# Edits to a helical minibinder against a bacterial DUF6306 protein

The starting design was a 79-residue minibinder that sat against a helical surface of its target, a bacterial DUF6306 domain-containing protein.

Target sequence: MNRNTAGGVIEFLNRMLEAERAGVKVLSDLIPKIANARTRELARKFLRDEGMNCQILKAMIENAGHEASKETGDFVQKVEALPNVDEKIALLIKGQEWVAKEIRKNRNAAANVSEGMFLEAIKIQHEENVDALKELVGESASGGK

Starting binder: MSRREKIANLMLEAAEELKEEVKELLENWSGSEEDRERYKYLTENIPAFEILAKRFMPRARGEPVSDEELKRIAKEFAE

A model of the two together, with the target as the first chain:
Amino acid sequence: MNRNTAGGVIEFLNRMLEAERAGVKVLSDLIPKIANARTRELARKFLRDEGMNCQILKAMIENAGHEASKETGDFVQKVEALPNVDEKIALLIKGQEWVAKEIRKNRNAAANVSEGMFLEAIKIQHEENVDALKELVGESASGGK
Amino acid sequence: MSRREKIANLMLEAAEELKEEVKELLENWSGSEEDRERYKYLTENIPAFEILAKRFMPRARGEPVSDEELKRIAKEFAE
């Protein structure tokens, strides 16, 4: 198993960067379409979070001497294929969960203390954001408001 | 204390530890390429931790997000 090679670490960091770029694109397109003001404000805060994560991941990759990906992967297309805002939000939640899971699986990817701290911060951020968004979506559905 | 506050405090502690490492590196400076690479690594990460601690503090929860900031993020990372 070759999980901690330099090439494997850079591939992981770029996968995370692509996921965060996809999140920025999805959130940018979705925010104007969210009717519920609380949900919309939460999504705006997620977009700010995702932007910071892109900056961190790009810096980590470039400081290691490698080119940072500009791709967004398949996630944007998957969200765009869904017909309504509620389904797009549900898939966004799953995407956020996927990022936290991938960081958990790759705990030893960090080359140093600061990179380890950044990855842990991104993971916890995604875990908290998922909980917050699920709570808001659940309140809207059960309350019928 | 929230999880974000705890993380921000850890980031500040890490920045302080890195500052101590810079002091030690300079005290034992040999001028080797290894020393120069270590210095670059340490000095680049200290500001990153301090900036992230500031962004992770509960300020983000209490301050509204500006449209200008979101447009800049989208232009830089989603286009």
């Amino acid at each position: 198993m070759n999980r901690n090679t330099a090439g494997g670490v850079i591939e992981f960091l770029n996968r995370m960067l692509e996921a965060e770029r996809a999140g920025v694109k999805v959130l940018s397109d979705l925010i104007p379409k969210i009717a519920n003001a609380r949900t919309r404000e939460l999504a705006r805060k997620f977009l700010r979070d995702e932007g910071m994560n892109c900056q961190i991941l790009k810096a980590m990759i470039e400081n290691a001497g490698h080119e940072a990906s500009k791709e967004t992967g398949d996630f944007v297309q998957k969200v765009e294929a869904l017909p309504n805002v509620d389904e797009k939000i549900a898939l966004l939640i799953k995407g956020q969960e996927w990022v936290a899971k991938e960081i958990r699986k790759n705990r030893n990817a960090a080359a140093n203390v600061s990179e380890g701290m950044f990855l842990e911060a991104i993971k916890i951020q995604h875990e908290e954001n998922v909980d917050a968004l699920k709570e808001l979506v659940g309140e809207s559905a059960s309350g019928g408001k | 204390m929230s999880r974000r506050e705890k993380i921000a405090n850890l980031m500040l502690e890490a920045a302080e530890e890195l500052k101590e490492e810079v002091k030690e590196l300079l005290e034992n400076w040999s001028g080797s390429e290894e020393d120069r690479e270590r210095y670059k690594y340490l000095t680049e990460n200290i500001p990153a931790f301090e900036i992230l601690a500031k962004r992770f503090m509960p300020r983000a929860r209490g301050e509204p997000v500006s449209d200008e900031e979101l447009k800049r993020i989208a232009k830089e990372f989603a286009e």

The binder's first helix lay along target Ala121 and Ile124, while its second covered target Met52, Met117 and Phe118. The following loop and third helix ran from target Arg44 and Arg48 to target Arg21 and Val24. However plausible, all structures and binding effects here were computed, not measured. Each mutant was compared with the reference, the best design up to that point.

## The outer helices and their surroundings

The first mutant had isoleucine in place of binder Arg3, which touched target Ile124 and formed a salt bridge with target Glu127. Computationally, it bound comparably to the reference and was not kept. Isoleucine found no steady contact, suggesting that the bridge was dispensable here.

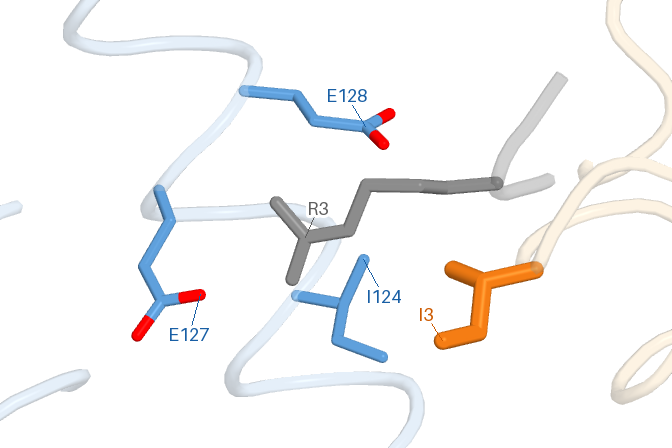
Isoleucine in place of Arg3 near target Ile124, Glu127 and Glu128, with the old side chain gray, the new one orange and target residues blue. Each close-up shows one of several predicted models, with close polar atoms joined by dashes; some don't hold up in repeat predictions, and the text doesn't count them.

Alanine went in place of Phe77, which rested against target Arg21, Cys54 and Gln55 and shared a backbone hydrogen bond with that arginine. The edit lowered predicted affinity and was dropped. No reliable pose emerged, but a methyl group probably could not cover the surface the ring had buried.

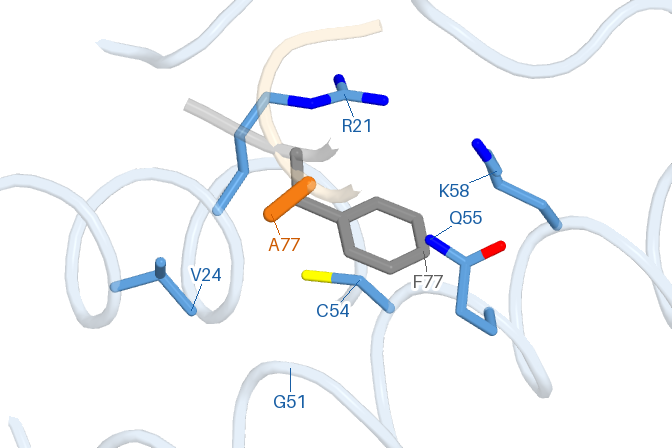
Alanine in place of Phe77, with target Arg21, Cys54 and Gln55.

One mutant combined serine in place of Arg59, which had no steady partner, with isoleucine in place of Ala74, which grazed target Val24 and Ser28. Our model estimated that the pair boosted binding, and it became the reference. Ile74 lay against target Ser28 and Leu47, while Ser59 made no lasting contact. Added nonpolar packing was a plausible cause, though neither edit was tested alone.

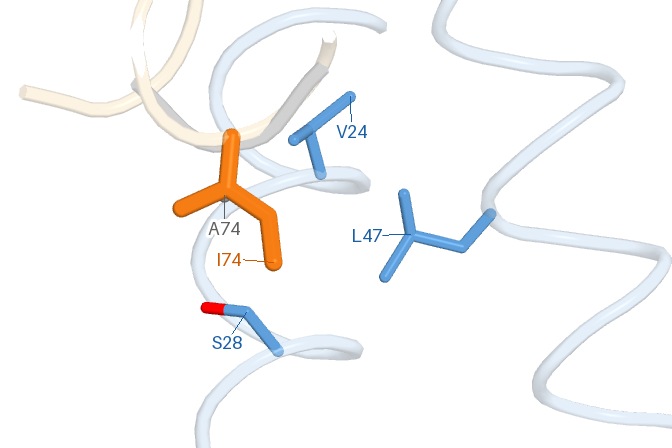
Isoleucine in place of Ala74, with target Val24, Ser28 and Leu47.

Alanine was tried in place of Leu10, which leaned on target Met117. The modelled interaction kept the strength of the reference, and leucine stayed. Alanine still reached the methionine, so bulk seemed unnecessary here.

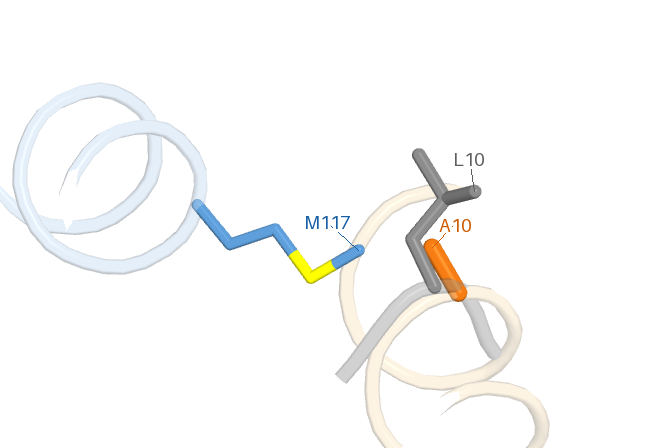
Alanine in place of Leu10, beside target Met117.

Serine went in place of Ala78, which touched target Val24 and Lys25 from just past the third helix. In the calculation, this binder performed comparably to the reference and was set aside. Serine retained only the lysine contact, its hydroxyl apparently adding nothing.

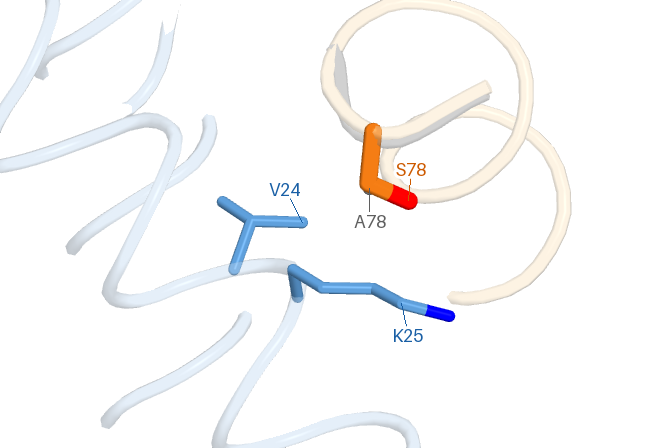
Serine in place of Ala78, with target Val24 and Lys25.

## The central patch and the connecting loop

Methionine in place of Phe56 came with glutamate in place of Val65. The ring had touched target Ala121 and Ile124, and the valine had nestled among target Arg44, Lys45 and Arg48. Introducing both sharply lowered predicted affinity, and neither was kept. The pose was too uncertain to read. Either edit may have cost packing, since even basic side chains offer nonpolar stems that can suit valine.

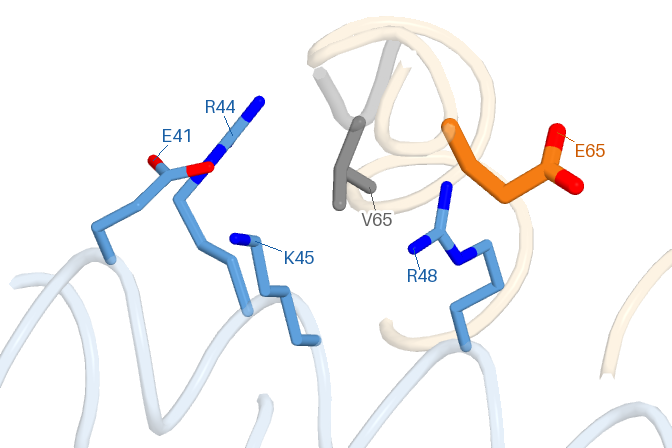
Glutamate in place of Val65, laid onto the earlier design's pose, with target Glu41, Arg44, Lys45 and Arg48.

Next came isoleucine in place of Leu10, which touched target Met117, and glutamate in place of Ala60, which lacked a steady contact. By our model's estimate, binding did not change, so the reference stood. Ile10 additionally reached target Ala121 and Glu60 found no partner. Packing lost at binder Leu52 and Leu70 may have offset any gain.

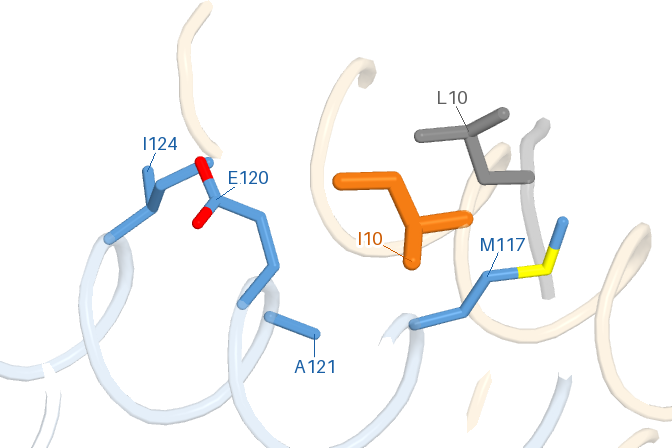
Isoleucine in place of Leu10, with the old binder laid onto the new pose near target Met117 and Ala121.

Leucine went in place of Arg4, which formed a salt bridge with target Glu128. The predicted interaction gained greatly in strength, making this mutant the reference. Leu4 settled against target Ala121 and Gln125, and binder Arg3 and Asn45 gained hydrogen bonds involving backbone atoms. A compact nonpolar group probably suited this patch better than a flexible charge that is costly to strip of water.

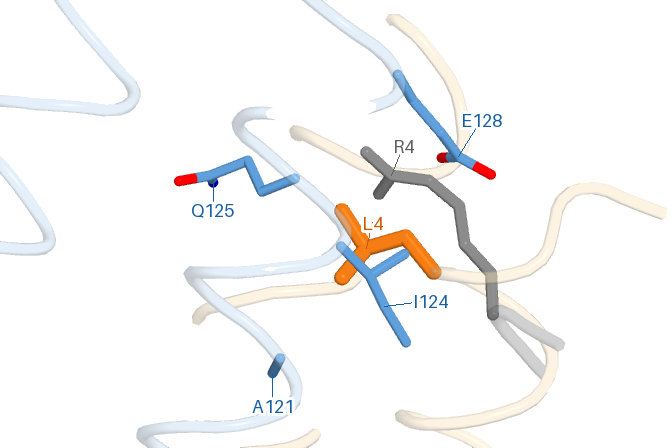
Leucine in place of Arg4, with target Ala121, Ile124, Gln125 and Glu128.

Methionine was put in place of Arg55, which lay on target Met52 and Ile56 and hydrogen-bonded to target Gln55. Computationally, the mutant bound about as well as the reference and was not adopted. It preserved the packing without the hydrogen bond, suggesting that the bond contributed little.

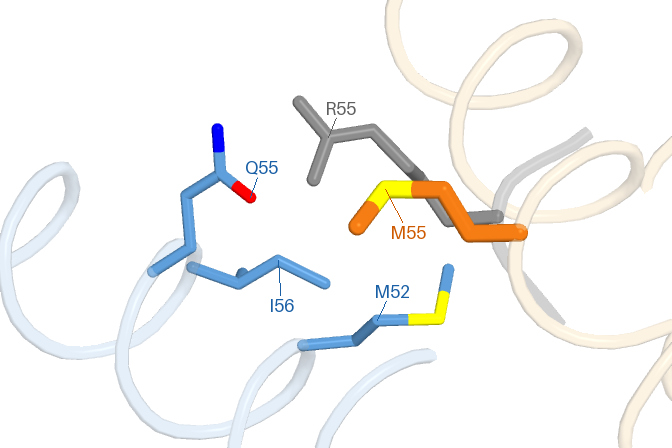
Methionine in place of Arg55, with target Met52, Gln55 and Ile56.

Tyrosine in place of Leu4, which touched target Ala121 and Gln125, was paired with leucine in place of Ile74, which touched target Ser28 and Leu47. Together they cut predicted affinity steeply and were discarded. Tyr4 only brushed target Gln125 and Glu128, and Leu74 lost target Leu47. Both sites appeared sensitive to shape, but their shares of the loss could not be separated.

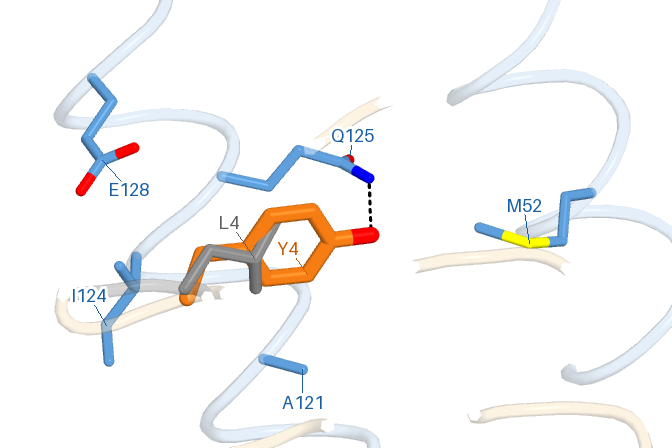
Tyrosine in place of Leu4, with target Ala121, Gln125 and Glu128.

## The edges of the first two helices

Lysine went in place of Ala14, which had no steady hold on the target. Our model estimated that this improved binding, and it joined the reference. Lys14 only skimmed target Met117, while binder Leu4, Ile7 and Leu10 gained contacts. The benefit may have come from better seating of the whole first helix.

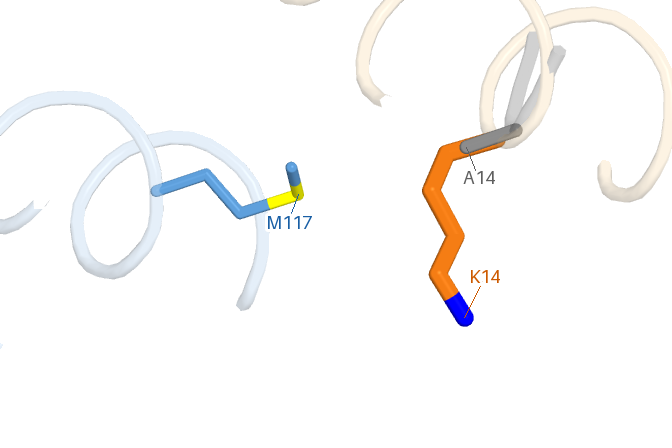
Lysine in place of Ala14, beside target Met117.

Glutamine was tried in place of Ser59, which by then hydrogen-bonded to target Asp49 and Gln125. The computed interaction lost much of its strength, so serine stayed. Like the original arginine, glutamine made no steady contact, suggesting that only a short polar group fitted between these partners.

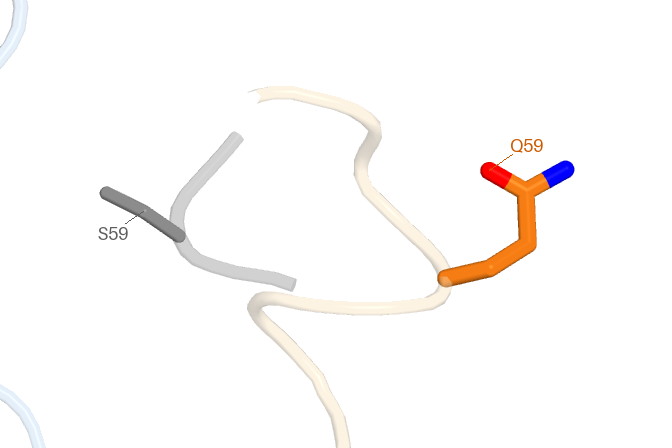
Glutamine in place of Ser59, with the old binder laid onto the new pose and no target residue near enough to draw.

Asparagine in place of Arg3 accompanied isoleucine in place of Glu69, on the third helix. The arginine had engaged target Ile124, Glu127 and Glu128, and the glutamate had rested on target Arg48. Computationally, this binder compared very unfavorably with the reference and was dropped. Asn3 kept only target Ile124, and Ile69 scarcely reached target Arg48. Weaker charge complementarity was a possible cause, although removing Arg3 had been tolerated earlier and neither edit was isolated.

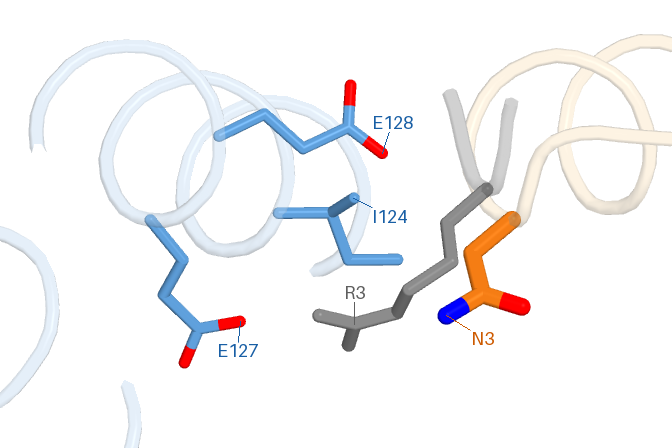
Asparagine in place of Arg3, with target Ile124, Glu127 and Glu128.

Glutamine went in place of Pro58, which lightly touched target Arg48. The edit left predicted affinity where it was and was not retained. Gln58 met that arginine more fully, but binder Tyr41 and Asn45 lost their packing with target Val113, perhaps cancelling the gain.

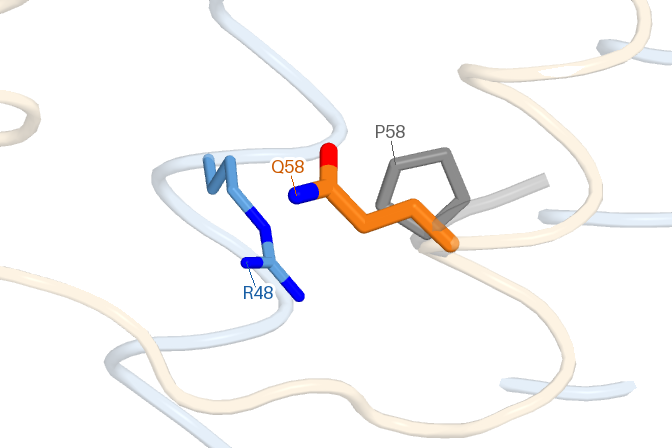
Glutamine in place of Pro58, beside target Arg48.

## The nonpolar faces of the second and third helices

Valine was put in place of Ile73, which sat among target Val24, Leu47, Arg48 and Gly51. Our model estimated no real change in binding, and isoleucine remained. Valine kept all but the arginine contact, which apparently sufficed.

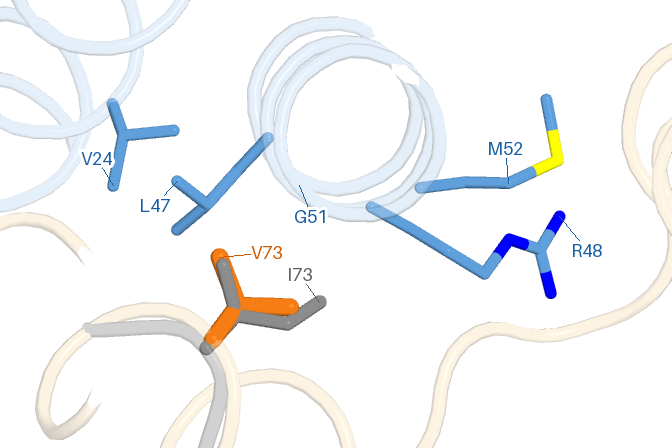
Valine in place of Ile73, with target Val24, Leu47, Arg48 and Gly51.

Tryptophan went in place of Leu70, which contacted target Arg44, Leu47 and Arg48. The modelled interaction matched the reference in strength, so leucine stayed. The larger ring reached target Ile31 but gave up target Arg48, seemingly an even trade.

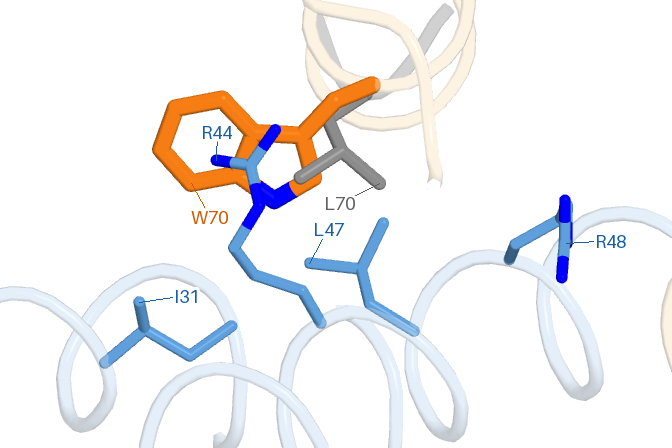
Tryptophan in place of Leu70, with target Ile31, Arg44, Leu47 and Arg48.

Leucine in place of Phe49 was combined with histidine in place of Arg55. The phenylalanine had covered target Val113, Ser114 and Met117, and the arginine had met target Met52, Gln55 and Ile56. In the calculation, this binder compared favorably with the reference and replaced it. Leu49 kept target Ser114 and Met117, His55 kept target Met52 and Ile56, and binder Lys14 picked up target Val113. Smaller side chains may have let the helices settle better, but neither edit could be credited alone.

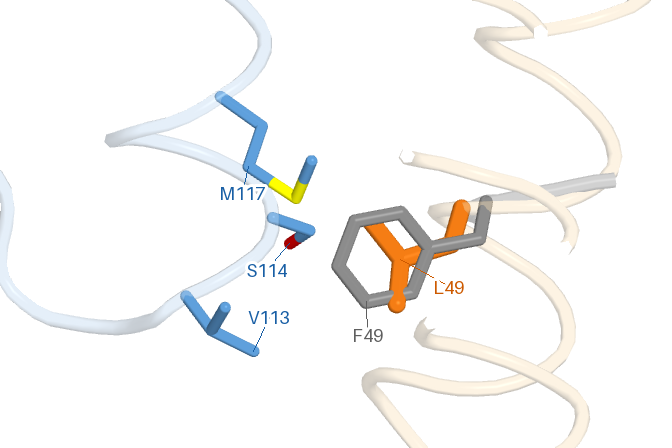
Leucine in place of Phe49, with target Val113, Ser114 and Met117.

Tyrosine was tried in place of Phe77, still lying against target Arg21, Cys54 and Gln55. Introducing it preserved predicted affinity, and the reference stood. Tyrosine lost the packing against the arginine but kept the backbone hydrogen bond and the other contacts. Set beside the alanine result, this suggested that the ring was what mattered.

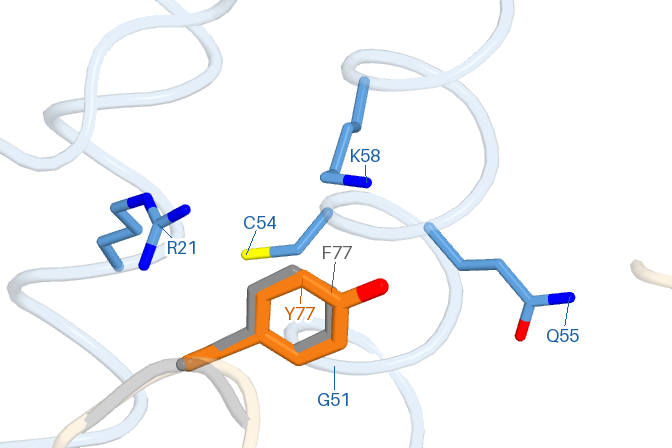
Tyrosine in place of Phe77, with target Arg21, Cys54 and Gln55.

## The whole interface

The best design carried Leu4, Lys14, Leu49, His55, Ser59 and Ile74. Its interface was confidently modelled, and it was predicted to bind far better than the start.

Final binder: MSRLEKIANLMLEKAEELKEEVKELLENWSGSEEDRERYKYLTENIPALEILAKHFMPSARGEPVSDEELKRIIKEFAE

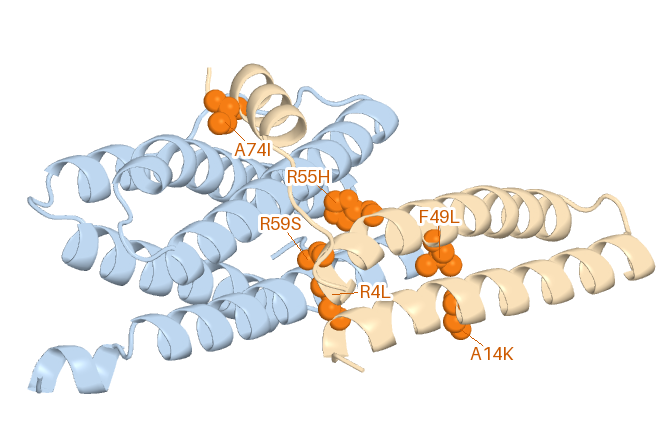
The final complex, with the target pale blue, the binder pale orange and side chains that differ from the start as orange spheres.

On the binder's first two helices, the predictions favored a compact nonpolar residue at position 4, against target Ala121 and Gln125, and a short hydrogen-bonding residue at 59, near target Asp49 and Gln125. They also favored lysine at 14 and, as a pair, leucine at 49 with histidine at 55. On the third helix they favored an aromatic ring at 77, while isoleucine at 74 helped in combination with serine at 59. Binder positions 10, 70 and 73 tolerated other nonpolar side chains without gain.

The predictions disfavored arginine at binder position 4, glutamine at 59 and alanine at 77. Paired edits also argued, less specifically, for keeping the packing of binder Phe56 and Val65, the shapes of Leu4 and Ile74, and the charges of Arg3 and Glu69.